# Reshaping a minibinder against an adipose-secreted signaling protein

A leucine on a strand of the target, the adipose-secreted signaling protein of Anoplura, sits amid aromatic and aliphatic side chains of the starting 64-residue minibinder. All structures and effects here are computer predictions, with no binding measured.

Target: MCASTVKKGHVNFGSENFVPKDNTITIRQTSPGQVQIGLGFLRYQHTYSISIDIPKFYFMGYELESILDAAEKSEPNVNCKIVNISEKENTYEITVEFHANKERLLKEELTLSLENNDNLTIEFIARVLGPGKGTPLLKNGIKCIGVSRDELSDT

Starting binder: PEGMSPAELIRRYVEIYMMIVQNNNFSEESQDELDRLIDQMSDEALREAQRQVDEALLQQFQQQ

Computed backbone of the complex, before any changes:
């Protein structure tokens, strides 16, 4: 961090907010109708709120009303559920509640069944670290909002 | 030898991670090896490995 490029000299609360490029959630289209979201490292049995700005064109031209309807009708995933979708100028901001209930490299999927047999699958990839491992920096857009009982007894 | 250097650990981590994700094979065997690497890595090495994974995934699709 201190070996990074020239800085502007501003002081920030929580210094991570000033240099987001190396610490951003990755979003990529792996194939038509398939989006992969890289969450980086998460902690086992922690619950996260994840906010992601997905380019509108990944939604194949559908409007917010159709996307919300598809989200309500999507197959439930208790470990990864959409809690809000809002429209921005060039993106849809999707907020997801993610429960890191399995260790190891974890994939959680959500499929939005849009109209005309169009489907959008959103894959969340995270490396979930077990108890006793250090705490790598959370990517921008990820906030811990809860911890399961067993993790709170960490000594 | 006493074990892998940090650079070797990172390289193996990236290789296995990419294999798991690209092959959509989240099997226990692949995960066991990744876990063994992680147990040997410092927090700094893990951050670097994740940065390299992110970069590799993005570059691979941009070149196709």
């Amino acid at each position: 961090m201190c070996a990074s490029t020239v800085k502007k000299g501003h002081v920030n609360f929580g210094s991570e907010n000033f240099v987001p490029k190396d610490n951003t959630i990755t979003i990529r289209q792996t194939s038509p109708g398939q989006v992969q979201i890289g969450l980086g490292f998460l902690r086992y049995q922690h619950t996260y709120s994840i906010s992601i700005d997905i380019p509108k064109f990944y939604f194949m031209g559908y409007e917010l009303e159709s996307i919300l309807d598809a989200a309500e009708k999507s197959e439930p995933n208790v470990n990864c559920k959409i809690v809000n979708i809002s429209e921005k100028e060039n993106t849809y901001e999707i907020t997801v509640e993610f429960h890191a209930n399995k260790e190891r490299l974890l994939k959680e999927e959500l499929t939005l069944s849009l109209e005309n047999n169009d489907n959008l699958t959103i894959e969340f990839i995270a490396r979930v670290l077990g108890p006793g491992k250090g705490t790598p920096l959370l990517k921008n857009g990820i906030k811990c909002i809860g911890v399961s009982r067993d993790e709170l007894s960490d000594t | 030898p006493e074990g892998m250097s940090p650079a070797e650990l990172i390289r193996r981590y990236v290789e296995i991670y990419m294999m798991i994700v690209q092959n959509n094979n989240f099997s226990e065997e692949s995960q066991d090896e990744l876990d063994r690497l992680i147990d040997q890595m410092s927090d700094e090495a893990l951050r670097e490995a994740q940065r390299q994974v992110d970069e590799a995934l993005l570059q691979q699709f941009q070149q196709q």

## p.Ile38Tyr

Binder Ile38, in helix 2, rests against target Arg127, Leu129 and Lys133. Is tyrosine here favourable or unfavourable for binding?

Result: Strongly favourable in the prediction, and it is kept. Tyr38 retains those neighbours and adds hydrogen bonds to target Glu103 and the Gly130 backbone. A larger ring with a polar tip probably suits this partly greasy, partly charged patch.

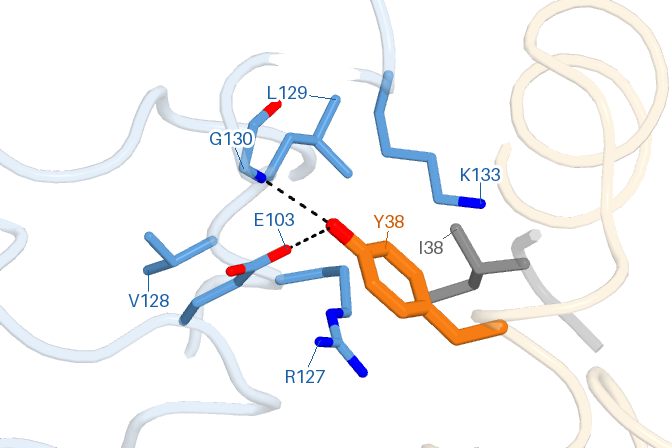
p.Ile38Tyr near target Glu103, Arg127, Leu129 and Lys133, with the old side chain gray, the new one orange and target residues blue. The close-ups each come from a single predicted structure, whose polar contacts are dashed; the discussion ignores those that don't recur across predictions.

## p.Gln22Leu/p.Leu46Phe

Binder Gln22 (helix 1) grazes target Arg28, and Leu46 (helix 3) lies against target Lys133. Is this candidate a downgrade from the best design so far?

Result: Yes, a steep predicted downgrade. Phe46 reaches target Phe41 and Leu129, but binder Tyr38 loses Glu103, Arg127 and Leu129. The added ring may crowd it, though Leu22 could also contribute.

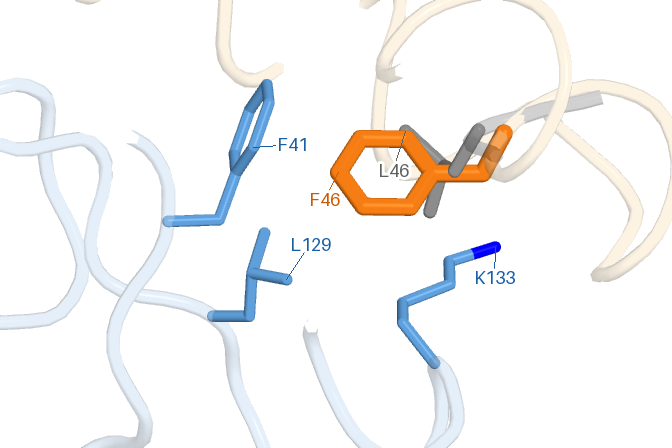
p.Leu46Phe near target Phe41, Leu129 and Lys133, with the old binder overlaid on the new pose.

## p.Ile20Val/p.Asp35Tyr

Binder Ile20 (helix 1) touches target Leu105, while Asp35 (helix 2) forms a salt bridge with target Arg127. Would I regret ordering this pair?

Result: Probably; predicted binding gets much worse. The binder finds no reliable placement, so its contacts are unknown. Removing an acid beside an arginine is a plausible cause.

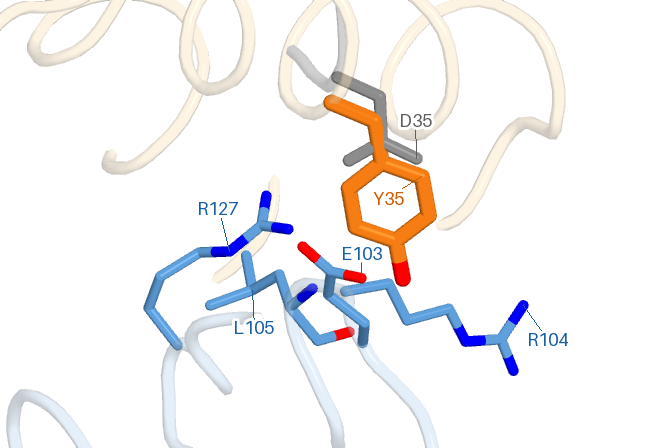
p.Asp35Tyr overlaid on the earlier pose, near target Arg104, Leu105 and Arg127.

## p.Tyr38Leu/p.Gln60Asp

Binder Tyr38 hydrogen-bonds to target Glu103 and Gly130, and Gln60 (helix 3) to target Arg28. Does binding survive these replacements intact?

Result: No, it is predicted to weaken. Asp60 forms a salt bridge with Arg28, while Leu38 keeps much of the packing but no hydrogen bonds. The new charge pair may not repay the missing tyrosine.

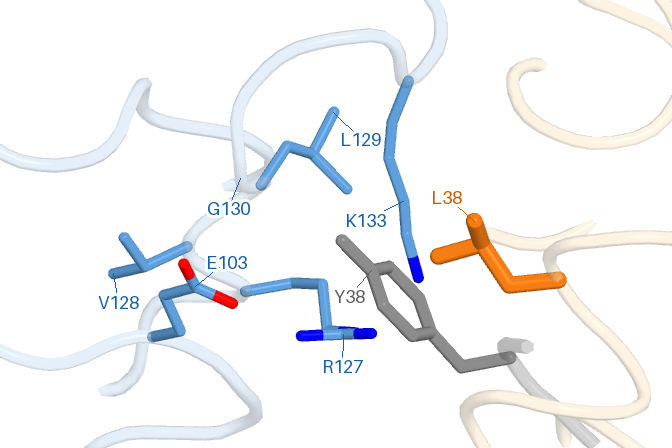
p.Tyr38Leu near target Glu103, Arg127, Leu129 and Lys133.

## p.Leu46Ile/p.Gln60His

Binder Leu46 leans on target Lys133, and Gln60 bonds to target Arg28. Should this pair go into affinity maturation?

Result: Yes; it boosts predicted binding and is carried forward. The binder shifts, Ile46 meets target Phe41, and His60 only brushes Arg28. Binder Tyr13 gains a hydrogen bond to target Arg127, while Tyr38 loses those to Glu103 and Gly130. The benefit may come from the overall reseating.

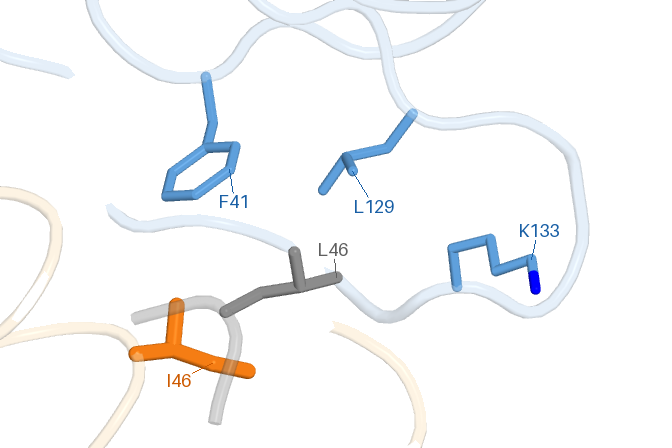
p.Leu46Ile near target Phe41, Leu129 and Lys133.

## p.Tyr17Met/p.Glu44Gln

Binder Tyr17 (helix 1) covers target Leu105 and Ile125; Glu44 (helix 3) has no lasting partner. How would binding shift with these replacements?

Result: It would likely weaken sharply, by the prediction. Met17 holds Leu105 but not Ile125, and Gln44 remains unengaged. A flexible chain may cover this hydrophobic surface less well than a ring.

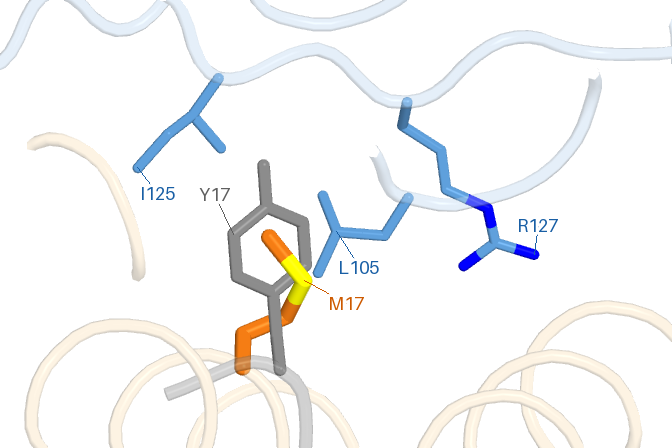
p.Tyr17Met near target Leu105, Ile125 and Arg127.

## p.Arg47Phe/p.Leu57Met

In binder helix 3, Arg47 skims target Asp22, and the Leu57 backbone hydrogen-bonds to target Arg28. Is this pair favourable or unfavourable?

Result: Favourable as modelled, and both stay. Phe47 lightly meets target Thr135 and Leu137, and Met57 target Gly38, too little to explain the gain. The accompanying shift may help, bringing binder Tyr17 onto target Phe41 and pairing binder Glu28 with target Arg104.

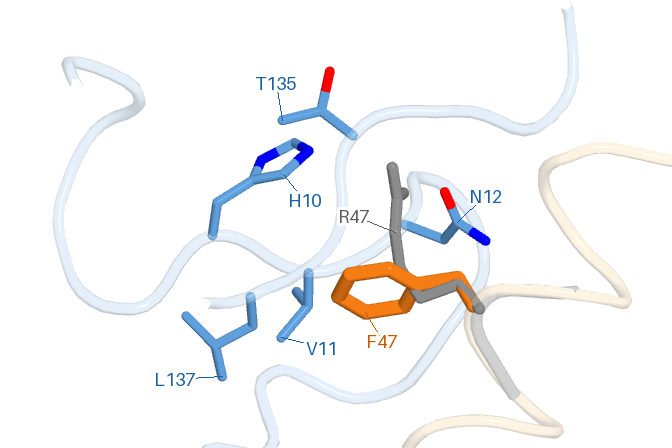
p.Arg47Phe near target Thr135 and Leu137, with the old binder overlaid on the new pose.

## p.Ile20Gly

Binder Ile20 sits against target Leu105. Should glycine here be considered a downgrade?

Result: Yes, a large predicted one. Gly20 makes no stable contact, and the binder moves. Glycine removes hydrophobic cover from Leu105 and may also loosen helix 1.

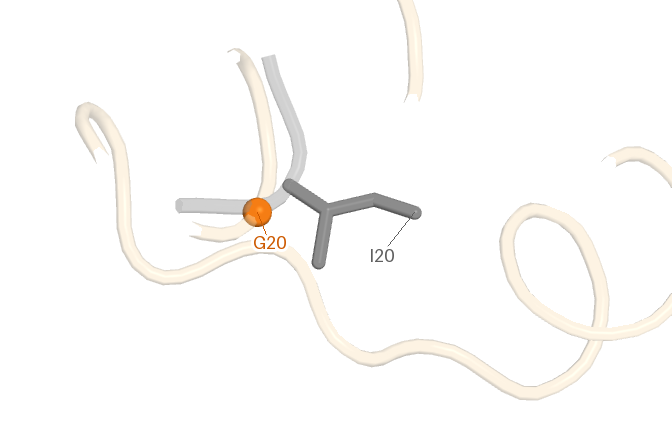
p.Ile20Gly, with the old binder overlaid on the new pose and no target residue near enough to draw.

## p.Ile46Lys/p.Phe47His

Binder Ile46 contacts target Phe41 and Leu129, while Phe47 grazes target Thr135 and Leu137. Is this an order I would regret?

Result: No, predicted binding improves, and this becomes the best design so far. Lys46 only skirts target Gly132 and Lys133, but His47 rests on Leu137 and hydrogen-bonds to the Thr135 backbone. A polar ring may suit this loop's accessible backbone, though the binder also shifts and neither replacement is tested alone.

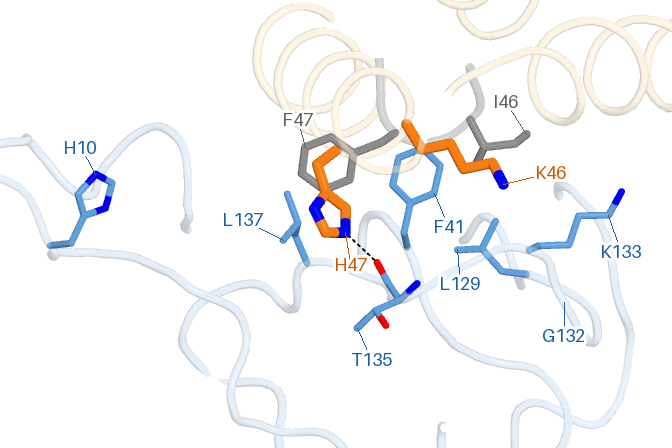
p.Ile46Lys/p.Phe47His near target Phe41, Lys133, Thr135 and Leu137.

## p.Asp32Arg/p.Tyr38Leu

In binder helix 2, Asp32 pairs with target Arg104, and Tyr38 lies on target Leu129 and Lys133. Does binding come through intact?

Result: No, modelled binding weakens. Arg32 finds no regular partner, and Leu38 settles against target Phe41, Arg127 and Leu129 as the binder shifts. Charge repulsion near Arg104 could contribute, as could the leucine, which also appears in an earlier setback.

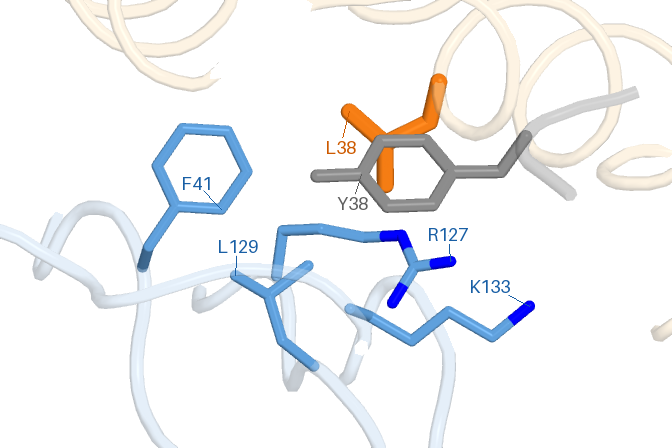
p.Tyr38Leu near target Phe41, Arg127, Leu129 and Lys133.

## p.Ile20Val/p.Leu58Gln

Binder Ile20 contacts target Leu105, and Leu58 (helix 3) target Thr26. Do these replacements belong in affinity maturation?

Result: They are optional; predicted binding is about the same, and they are not adopted. Both contacts persist. Valine apparently supplies enough hydrophobic bulk, which casts suspicion on p.Asp35Tyr in their earlier pairing.

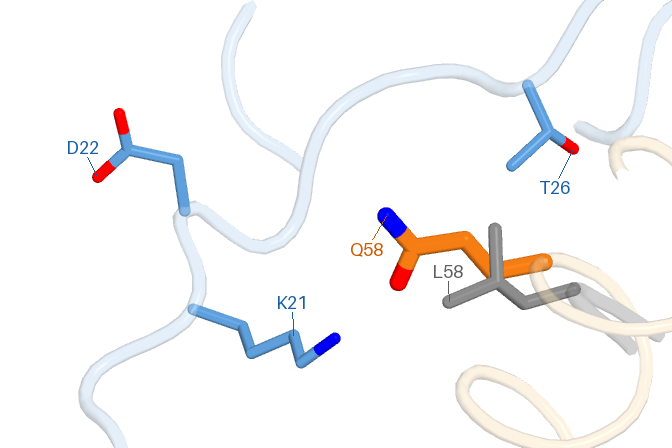
p.Leu58Gln near target Lys21, Asp22 and Thr26.

## p.Glu28Ala/p.Gln50Asn

Binder Glu28 (helix 2) pairs with target Arg104. Binder Gln50 (helix 3) touches target Phe41, Pro136 and Leu137 and hydrogen-bonds to the Thr135 and Leu137 backbones. How would binding respond?

Result: It is expected to fall steeply. Ala28 cannot form the salt bridge, Asn50 keeps only Phe41, and binder His47 lets go of the target loop. Asparagine is probably too short to reach that backbone. The previous candidate loses the same salt bridge with little effect, pointing toward position 50.

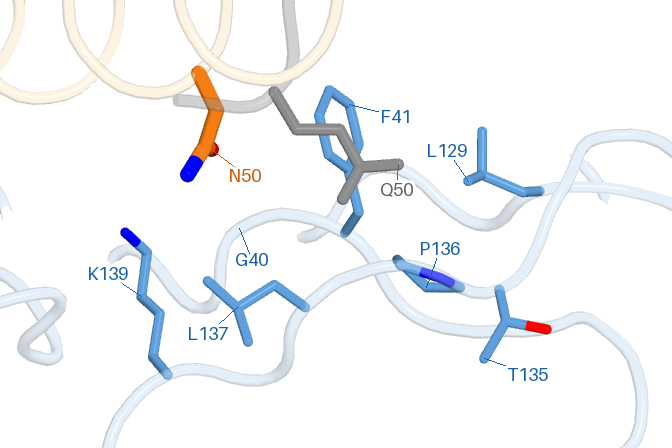
p.Gln50Asn near target Phe41, Thr135, Pro136 and Leu137.

## p.Phe26Tyr

Binder Phe26, in the loop after helix 1, lies across target Leu105, Leu106 and Lys107. Is tyrosine favourable or unfavourable?

Result: Neither; it looks neutral in the prediction, and phenylalanine stays. The contacts are unchanged, suggesting the ring does the work and the hydroxyl adds little.

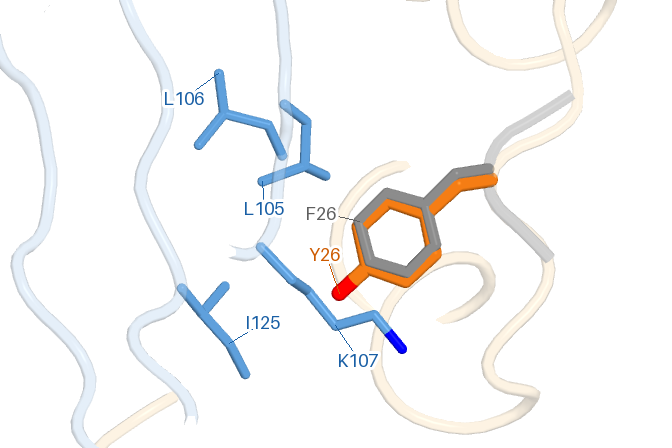
p.Phe26Tyr near target Leu105, Leu106 and Lys107.

## p.Leu58Ile/p.Phe61Tyr

Binder Leu58 touches target Thr26, and Phe61 (helix 3) spans target Thr26 to Arg28 and Gln36 to Gly38. Is this candidate a downgrade?

Result: Yes, a predicted downgrade. Ile58 adds target Asp22, while Tyr61 hydrogen-bonds to Gln36 but leaves Ile37 and Gly38. The hydroxyl may prevent the ring from lying snugly on the strands, though Ile58 could share the blame.

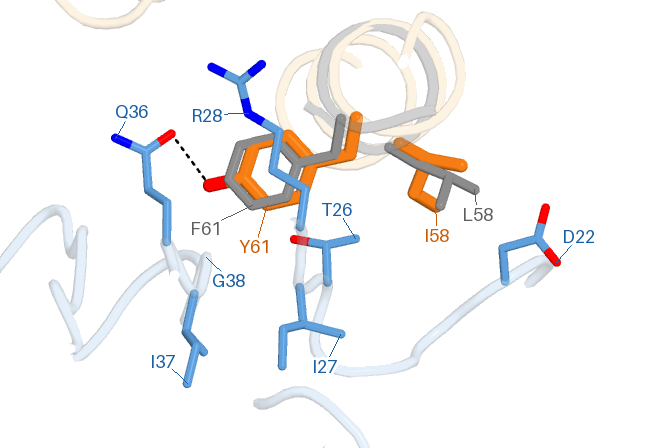
p.Leu58Ile/p.Phe61Tyr near target Asp22, Thr26, Gln36, Ile37 and Gly38.

## p.Gln50His/p.Asp54Tyr

Binder Gln50 grips the target backbone at Thr135 and Leu137, and Asp54 (helix 3) pairs with target Lys139. Would I regret ordering these?

Result: Probably; computed binding is far worse. His50 keeps target Phe41 and Pro136 but neither hydrogen bond. Tyr54 makes broad contact, bonding to the target's Phe41 and Leu137 backbones, yet sacrifices the salt bridge. Extra surface seemingly cannot replace the original polar pairings.

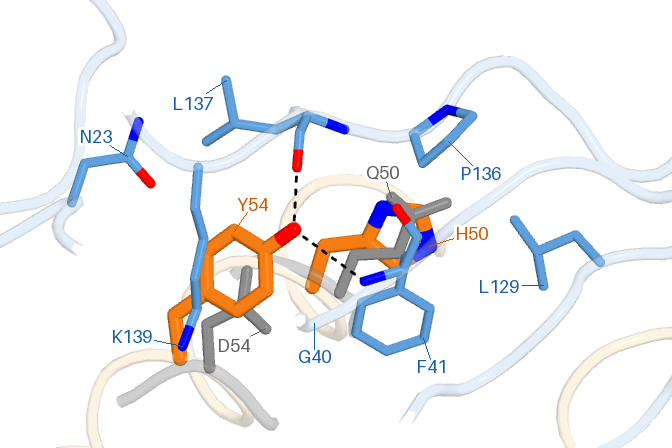
p.Gln50His/p.Asp54Tyr near target Phe41, Pro136, Leu137 and Lys139.

## p.Tyr13Asp/p.Val53Ser

Binder Tyr13 (helix 1) and Val53 (helix 3) both press on target Phe41, and Tyr13 hydrogen-bonds to target Arg127. Does binding survive this pair intact?

Result: No, it weakens greatly in the prediction, and the binder docks differently. Asp13 has no consistent contact, and Ser53 hardly reaches Phe41. Small polar residues probably leave that aromatic ring poorly covered.

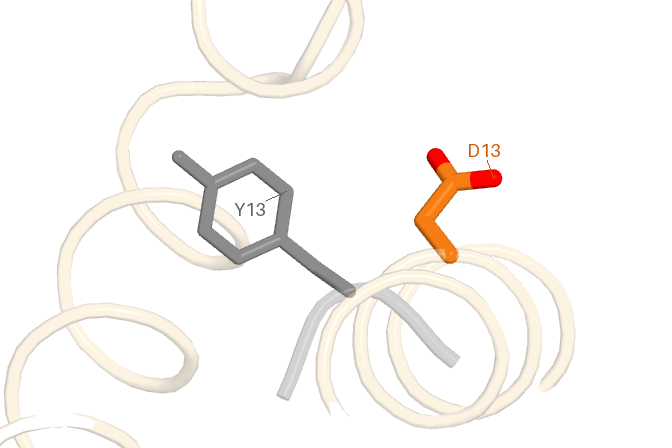
p.Tyr13Asp, with the old binder overlaid on the new pose and no target residue near enough to draw.

## What the target wants

The best design overall carries p.Ile38Tyr/p.Leu46Lys/p.Arg47His/p.Leu57Met/p.Gln60His. It has a confidently modelled interface and is predicted to bind far better than the start.

Final binder: PEGMSPAELIRRYVEIYMMIVQNNNFSEESQDELDRLYDQMSDEAKHEAQRQVDEAMLQHFQQQ

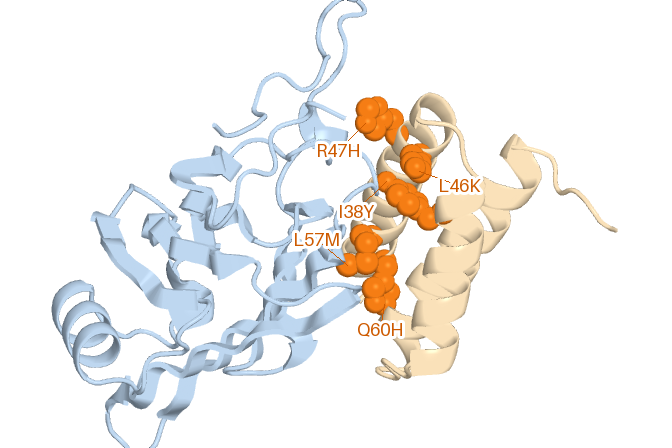
The final complex, with the target pale blue, the binder pale orange and the changed side chains as orange spheres.

The predictions favour hydrophobic cover for target Leu105, supplied by binder Tyr17, isoleucine or valine at 20, and phenylalanine or tyrosine at 26. They favour binder Tyr13 and Val53 on target Phe41, Tyr38 beside target Leu129 and Lys133, and Phe61 across the strands near target Gly38.

Polar contacts appear to need the right charge and reach: binder Asp32, Asp35 and Asp54 face target Arg104, Arg127 and Lys139, while binder His47 and Gln50 hold the backbone of the target's Thr135–Leu137 loop.

The predictions argue against glycine at binder position 20 and, less certainly because those replacements come in pairs, against removing these aspartates, replacing Gln50, putting phenylalanine at 46, or giving up the tyrosines at 13, 17 and 38.